# Nanobody substitutions against a prophage protein

The target is a prophage protein from Gammaproteobacteria.

Target sequence: MIVPVDVNRDEHGYWTHPALTRSGCETPAELCYWLRTHGLECFVMTMRDEATEAFAAGFTDEAPDARGWLLEPPDNDGWFLGSVHDTSDGPVCYWFRNTTKA

Starting nanobody, numbered sequentially along the chain: QVQLVESGGGLVQAGGSLRLSCAASGFTVSTGRMWWYRQAPGKEREWVAAISAGDGTTWYADSVKGRFTISRDNAKNTVYLQMNSLKPEDTAVYYCNVVLNKNLFTTENYWGQGTQVTVSA

Co-folded model of the target and the binder:
Amino acid sequence: MIVPVDVNRDEHGYWTHPALTRSGCETPAELCYWLRTHGLECFVMTMRDEATEAFAAGFTDEAPDARGWLLEPPDNDGWFLGSVHDTSDGPVCYWFRNTTKA
Amino acid sequence: QVQLVESGGGLVQAGGSLRLSCAASGFTVSTGRMWWYRQAPGKEREWVAAISAGDGTTWYADSVKGRFTISRDNAKNTVYLQMNSLKPEDTAVYYCNVVLNKNLFTTENYWGQGTQVTVSA
């Protein structure tokens, strides 16, 4: 069972949940399989949409990253951070929630 | 086999215009974060303009805002930098850069070899 853990973002604002790191996922298909196997749903946020001013400020710096992104879950209903990482379209974060029935 | 080839540089008088091209191969330009940088002699490389993957949102450094325009032609797989109202301080080697996904969690940068722009009085 994947559980929330303490988040320790690096100097660029990135972080990945240890269970996701241990999974060895490298492709969207591998992630999709891993999420289903562990009973997780995933909500994706982009820095560009969620922290527009901080994202735009990053483009004026030589090393834009996720440092200025204040991470907030989509709602208060069981979400915990899965990752914050870079992509070709800027930083994104994954929020995980257990889909297991109560 | 990702490659970026800049062209269109040259000598131009102050107040003039140039259009730089960055021809891409080995990837589709709309899938990567594309940037123009420049480096003048004895100075650090500096960011000039950016165009996002997908929707093509653009950003500009304050020193060029209102004078330079970055654009993308997906049919020609090429990114452009239209430079108007050129000043001697715009003299530099101009580079294009792309950021592409390597895997789900990592990215990789690719650089062109650059094209010289010289602005004279």

All structures here, and every verdict on whether a change helps or harms binding, come from computation rather than measurement.

Mutant 1. F105P, in CDR3, is predicted to bind far more weakly than the starting design, which remains the template. The nanobody's Phe105 rests against Leu20, Cys25, His85 and Tyr94 of the target, a largely hydrophobic pocket. With proline, the complex cannot be modelled reliably. Proline probably leaves the pocket underfilled and may also distort the loop.

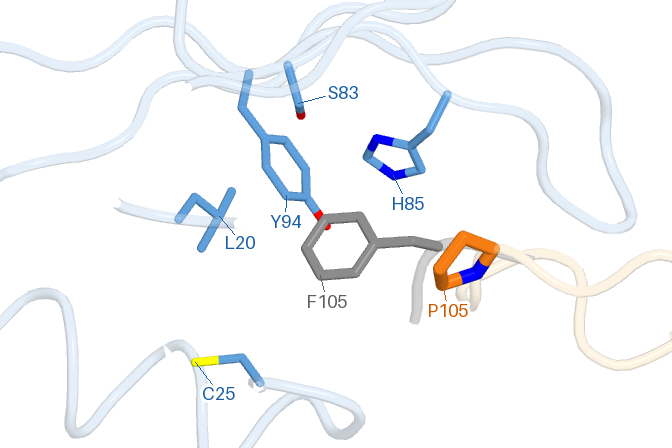
F105P overlaid on the template's pose near Leu20, Cys25, His85 and Tyr94, with the old side chain gray, the new one orange and target residues blue. The close-ups each come from a single predicted structure, whose polar contacts are dashed; the text goes by what most predictions agree on, which may be fewer bonds.

Mutant 2. N101D, also in CDR3, improves predicted binding and becomes the template. Aspartate keeps what asparagine had, lying against target Ser88 and hydrogen bonding to its side chain and backbone. Elsewhere, the nanobody's Thr57 gains a hydrogen bond to target Arg48. A carboxylate may be the better acceptor for Ser88, though the unchanged local contacts do not establish this.

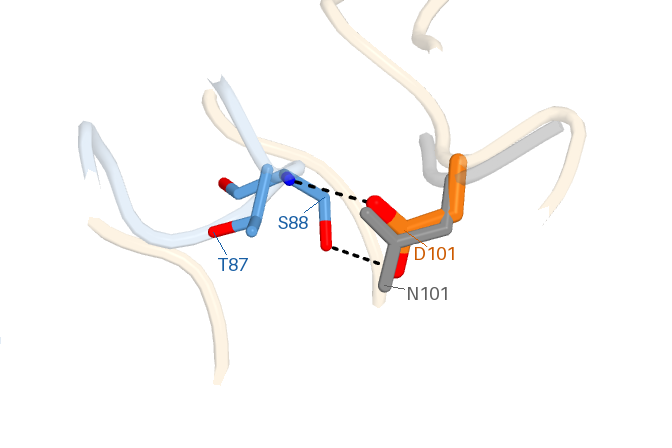
N101D beside target Thr87 and Ser88.

Mutant 3. With F105N, computed binding goes down sharply, and the template is kept. The ring that contacts target Leu20, Cys25, His85 and Tyr94 is gone, and no dependable binding mode emerges. A small polar amide is presumably a poor replacement when nothing else fills the pocket.

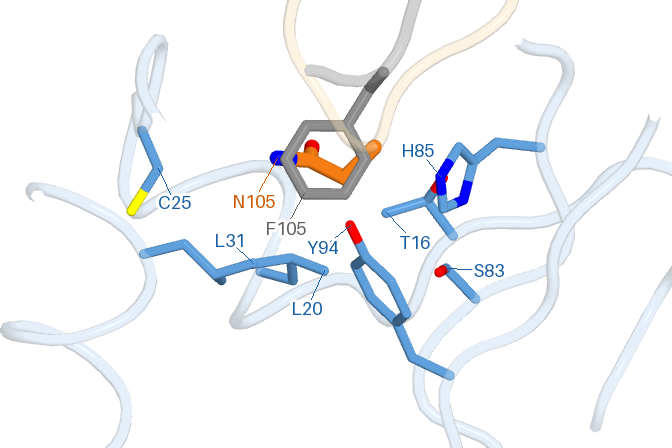
F105N with target Leu20, Cys25, His85 and Tyr94.

Mutant 4. R33F, in CDR1, is predicted to strengthen binding and is carried forward. Arg33 forms a salt bridge with target Asp86, whereas phenylalanine lies against target Phe55, Ser88 and Asp89. Nanobody framework residue Tyr37 also reaches target Asp61, although Glu44 comes close to that same negative charge. Aromatic packing seems to be worth more here than the salt bridge, perhaps because exposed charges are already well satisfied by water.

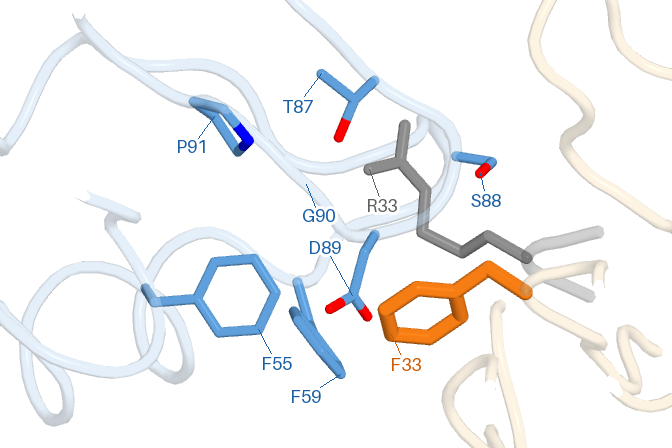
R33F among target Phe55, Phe59, Ser88 and Asp89.

Mutant 5. W35L+L104W+F105N ranks far lower than the template and is dropped. In the template, Trp35 of CDR1 touches target Phe59 and Pro64. Leu104 of CDR3 sits against target Glu26, Thr27, Pro28 and Leu31, with a backbone hydrogen bond to Glu26, while Phe105 fills the pocket. The mutant has no trustworthy placement, and the loss cannot be assigned to any one substitution.

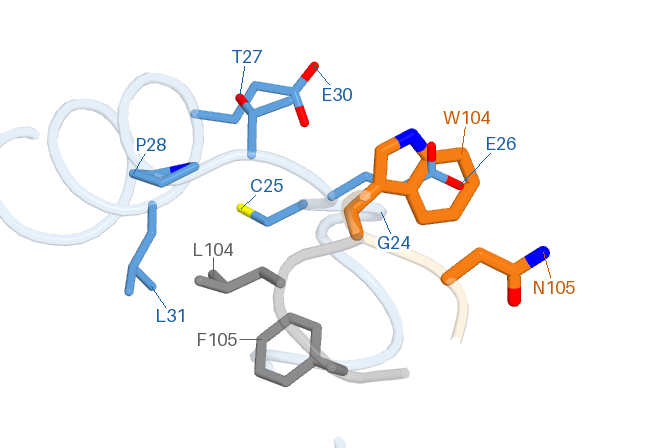
L104W and F105N overlaid on the template's pose near target Cys25, Glu26, Thr27, Pro28 and Leu31.

Mutant 6. L104W alone is predicted to weaken binding greatly, so the template stands. Leucine fits along target Glu26 to Leu31, but the tryptophan version yields no reliable complex. One possibility is that the large indole competes for space with its neighbour Phe105.

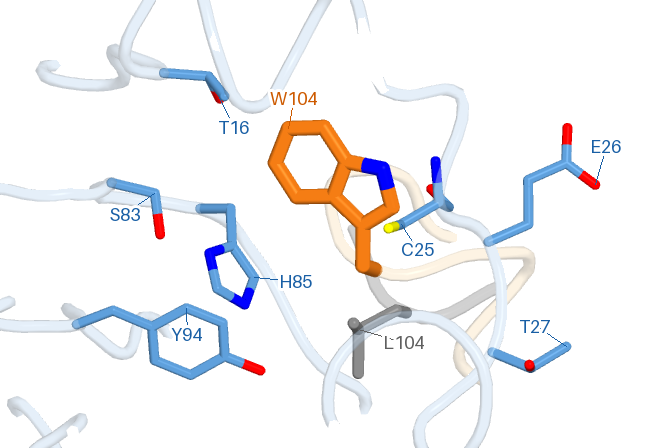
L104W overlaid on the template's pose near target Cys25, Glu26, His85 and Tyr94.

Mutant 7. F105N, now on the template carrying Phe33, again leaves predicted binding much reduced and is discarded. As in mutant 3, removing the ring from the pocket leaves the nanobody's position uncertain. The improvement in CDR1 apparently cannot compensate.

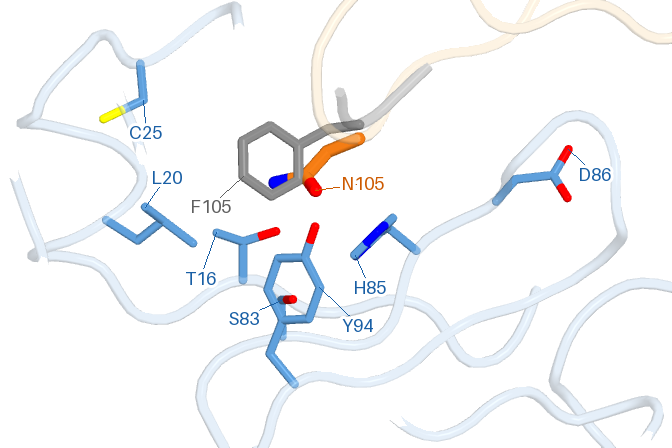
F105N with target Leu20, Cys25, His85, Asp86 and Tyr94.

Mutant 8. N103S+L104W+F105N is predicted to bind more tightly, and all three substitutions enter the template. Trp104 takes over the pocket from Phe105, contacting target Leu20, Cys25, His85 and Tyr94 as well as Thr16, Glu26, Leu31 and Ser83. It keeps the backbone hydrogen bond to Glu26 and adds a hydrogen bond to the backbone of Cys25. Asn105 touches only His85, and Ser103 lies against Glu26 as Asn103 did. L104W and F105N each lower predicted binding alone, so the substitutions seem to cooperate, one supplying a ring and another making room for it. That pair is also in mutant 5, however, so the exchange is not the whole explanation.

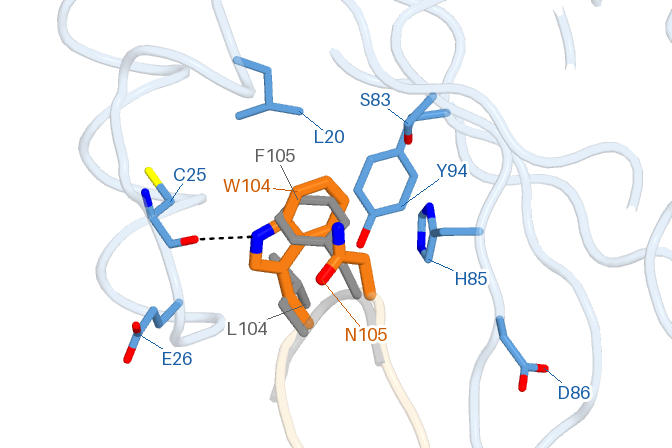
L104W and F105N with target Leu20, Cys25, Glu26, Ser83, His85 and Tyr94.

Mutant 9. Computed binding goes up with W35L, giving a new template. Leucine keeps tryptophan's contacts with target Phe59 and Ala63 but releases Pro64. The nanobody's Tyr37 now touches target Glu62 and hydrogen bonds to the Ala63 backbone, and its Trp47 trades a hydrogen bond to the Phe59 backbone for one to Thr60. Phe33 loses target Ser88 and Asp89. The smaller side chain may let this target loop settle against the framework. This design differs from mutant 5 only in having serine at 103, so that residue matters in this background, although its contacts do not show why.

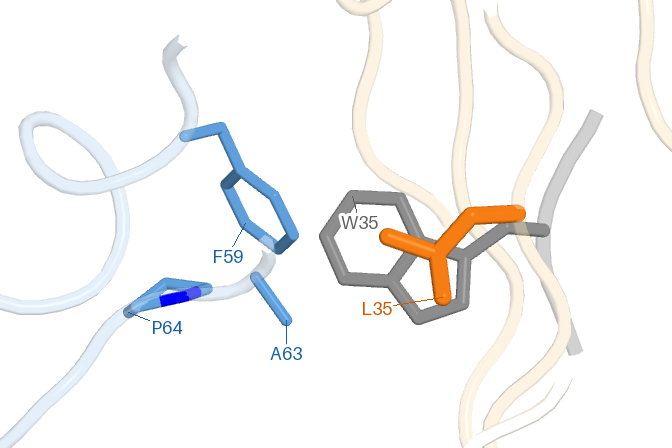
W35L beside target Phe59, Ala63 and Pro64.

Mutant 10. W104P is predicted to bind much more weakly and is not kept. Trp104 fills the pocket and hydrogen bonds to the target backbone at Cys25 and Glu26, while the proline mutant cannot be placed with confidence. Proline has neither the bulk nor an NH group to donate, and either deficit could contribute.

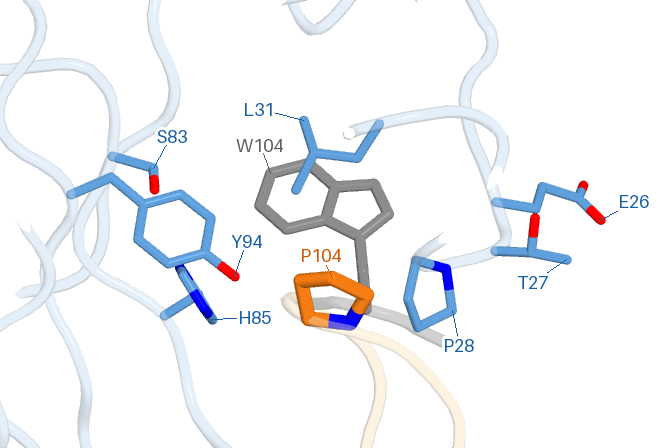
W104P overlaid on the template's pose near target Glu26, Leu31, His85 and Tyr94.

Mutant 11. W104Y ranks far lower, leaving the template in place. The nanobody shifts, and tyrosine makes no lasting contact with the target. The nanobody's Leu35 also loses target Ala63, and Tyr37 loses Glu62 and Ala63. Being aromatic is evidently not enough, and the pocket may need the indole's shape and ring NH.

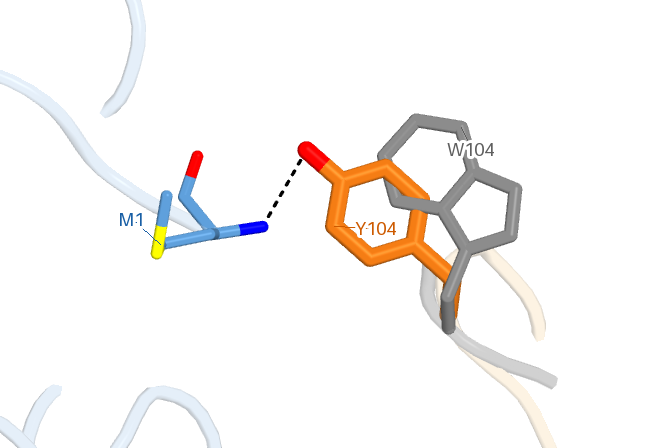
W104Y with the template overlaid on the mutant's pose, and target Met1 drawn.

Mutant 12. D55S, in CDR2, reduces predicted binding greatly and is set aside. Asp55 forms a salt bridge with target Arg48, but serine finds no stable partner and the nanobody moves. Phe33 loses target Phe55, and framework residues Arg45 and Trp47 lose hydrogen bonds to the target backbone at Asp61 and Thr60. Unlike the salt bridge given up in mutant 4, this one appears to hold the binding orientation.

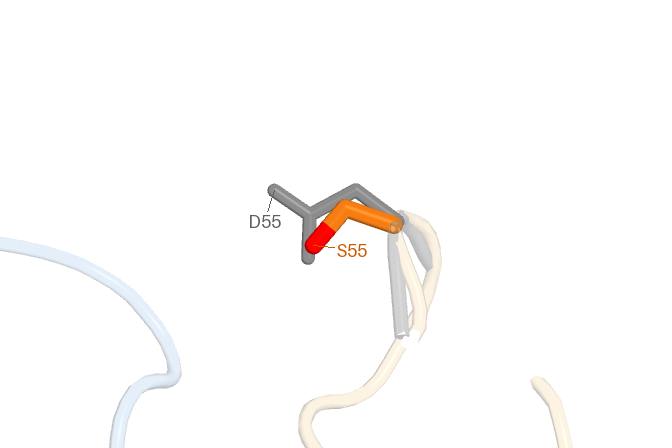
D55S with the template overlaid on the mutant's pose, and no target residue close enough to draw.

Mutant 13. For W104G, computed binding goes down steeply, and the template retains tryptophan. Glycine removes the side chain that spans target Leu20, Cys25, His85 and Tyr94, and no convincing complex is found. An empty pocket and a more flexible loop are both plausible causes.

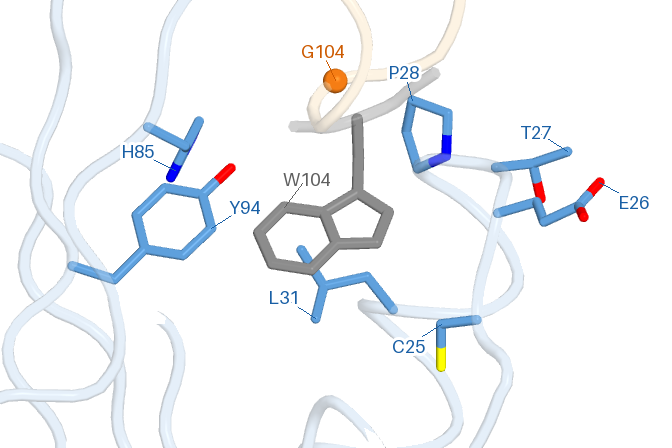
W104G overlaid on the template's pose near target Cys25, Glu26, Leu31, His85 and Tyr94.

Mutant 14. D101T+S103N+T107Q, all in CDR3, is predicted to weaken binding severely and is not adopted. In the template, Asp101 hydrogen bonds to target Ser88, Ser103 only grazes Glu26, and Thr107 hydrogen bonds to Asp86 while lying against Asp86 and Thr87. The mutant's binding mode is unresolved. Restoring Asn103 recreates the loop sequence at 103 to 105 of mutant 5, but the other two substitutions may contribute as well.

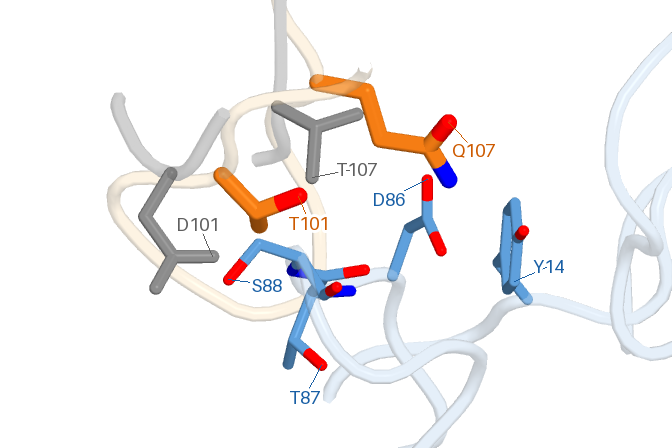
T107Q and D101T overlaid on the template's pose near target Asp86, Thr87 and Ser88.

Mutant 15. With T107Y, predicted binding is greatly reduced, and the template is unchanged. Threonine holds a hydroxyl close to target Asp86 and fits against Thr87, whereas tyrosine gives no dependable model. Its hydroxyl sits at the far end of a bulky ring, probably too far out to make the same bond.

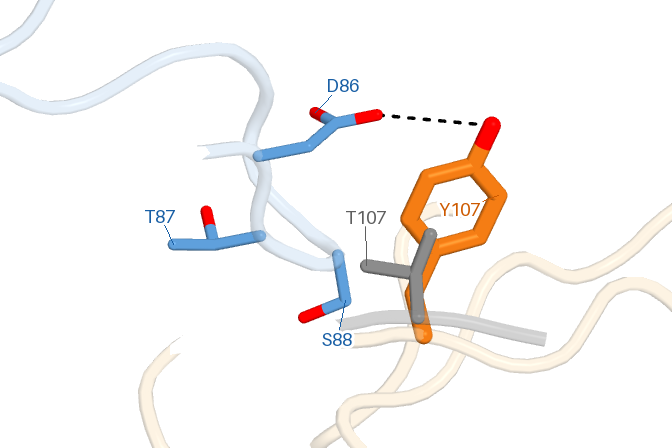
T107Y beside target Asp86, Thr87 and Ser88.

Mutant 16. W104M ranks far lower and is not carried forward. Methionine keeps the backbone hydrogen bond to target Glu26 and touches Cys25, Glu26, Thr27 and Leu31, much like the original leucine. It misses Thr16, Leu20, Ser83, His85 and Tyr94, and loses the hydrogen bond to Cys25. The nanobody's Phe33 and Val99 gain contact with target Ser88, while Leu35 loses Ala63. With Phe105 gone, a slender hydrophobic chain seems unable to fill the pocket.

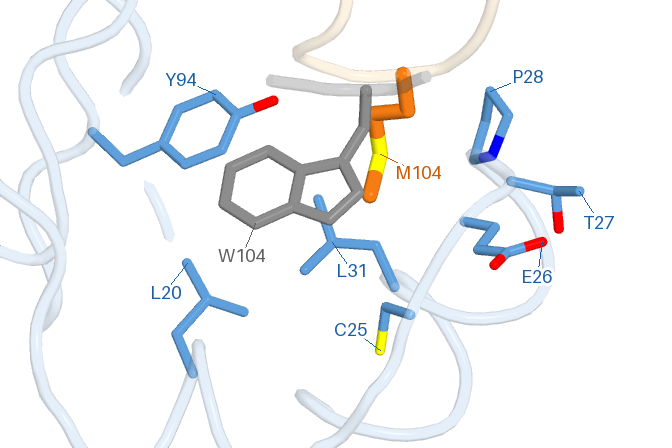
W104M with target Leu20, Cys25, Glu26, Thr27, Leu31 and Tyr94.

Mutant 17. L35I is predicted to bind more weakly, so leucine stays. Isoleucine keeps contact with target Ala63 but loses Phe59. The nanobody's Phe33 regains target Ser88 and Asp89, Trp104 loses Thr16, and Glu44 approaches the like-charged Asp61. Branching closer to the backbone may prevent isoleucine from reaching Phe59, which both leucine and tryptophan touch.

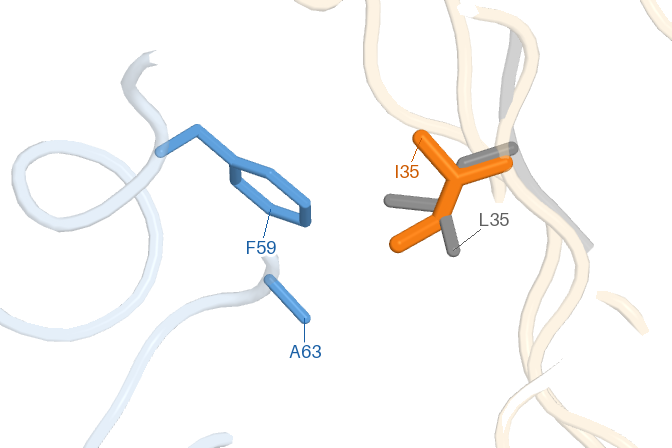
L35I beside target Phe59 and Ala63.

The best design is mutant 9, which carries R33F+W35L+N101D+N103S+L104W+F105N. It has a confidently modelled interface and is predicted to bind far more tightly than the starting nanobody.

Final sequence: QVQLVESGGGLVQAGGSLRLSCAASGFTVSTGFMLWYRQAPGKEREWVAAISAGDGTTWYADSVKGRFTISRDNAKNTVYLQMNSLKPEDTAVYYCNVVLDKSWNTTENYWGQGTQVTVSA

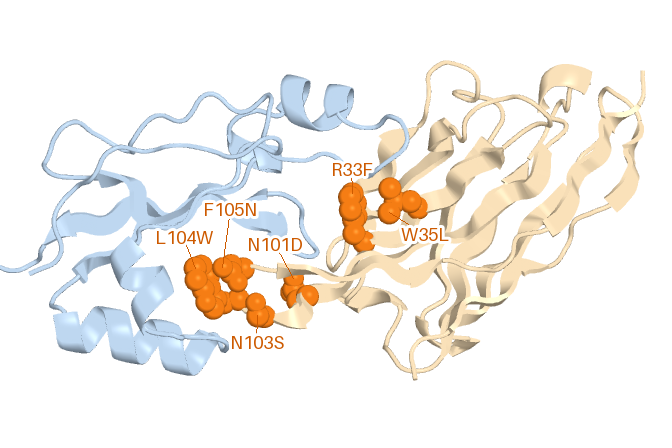
The whole final complex, with the target pale blue, the nanobody pale orange and the side chains that differ from the start as orange spheres.

The predictions favor a large aromatic ring in the target pocket formed by Leu20, Cys25, His85 and Tyr94. The best arrangement found is nanobody Trp104, hydrogen bonded to the target backbone and flanked by Ser103 and Asn105. Nearby, they favor short polar side chains, with Asp101 at target Ser88 and Thr107 at target Asp86.

Around target Phe55 and Phe59, the predictions favor hydrophobic packing from nanobody Phe33 and Leu35, supported by Trp47, Ala50 and Trp59. Framework residues Tyr37, Arg45 and Trp47 hydrogen bond to the adjoining target loop, and target Arg48 is paired with an acidic residue at 55 and a hydrogen bond from Thr57.

The predictions disfavor removing Phe105 without another ring to fill the pocket, adding Trp104 alone, or replacing the established Trp104 with proline, glycine, methionine or tyrosine. They also disfavor asparagine at 103 in the rebuilt loop, loss of the charge at 55, a bulky ring at 107 and isoleucine at 35.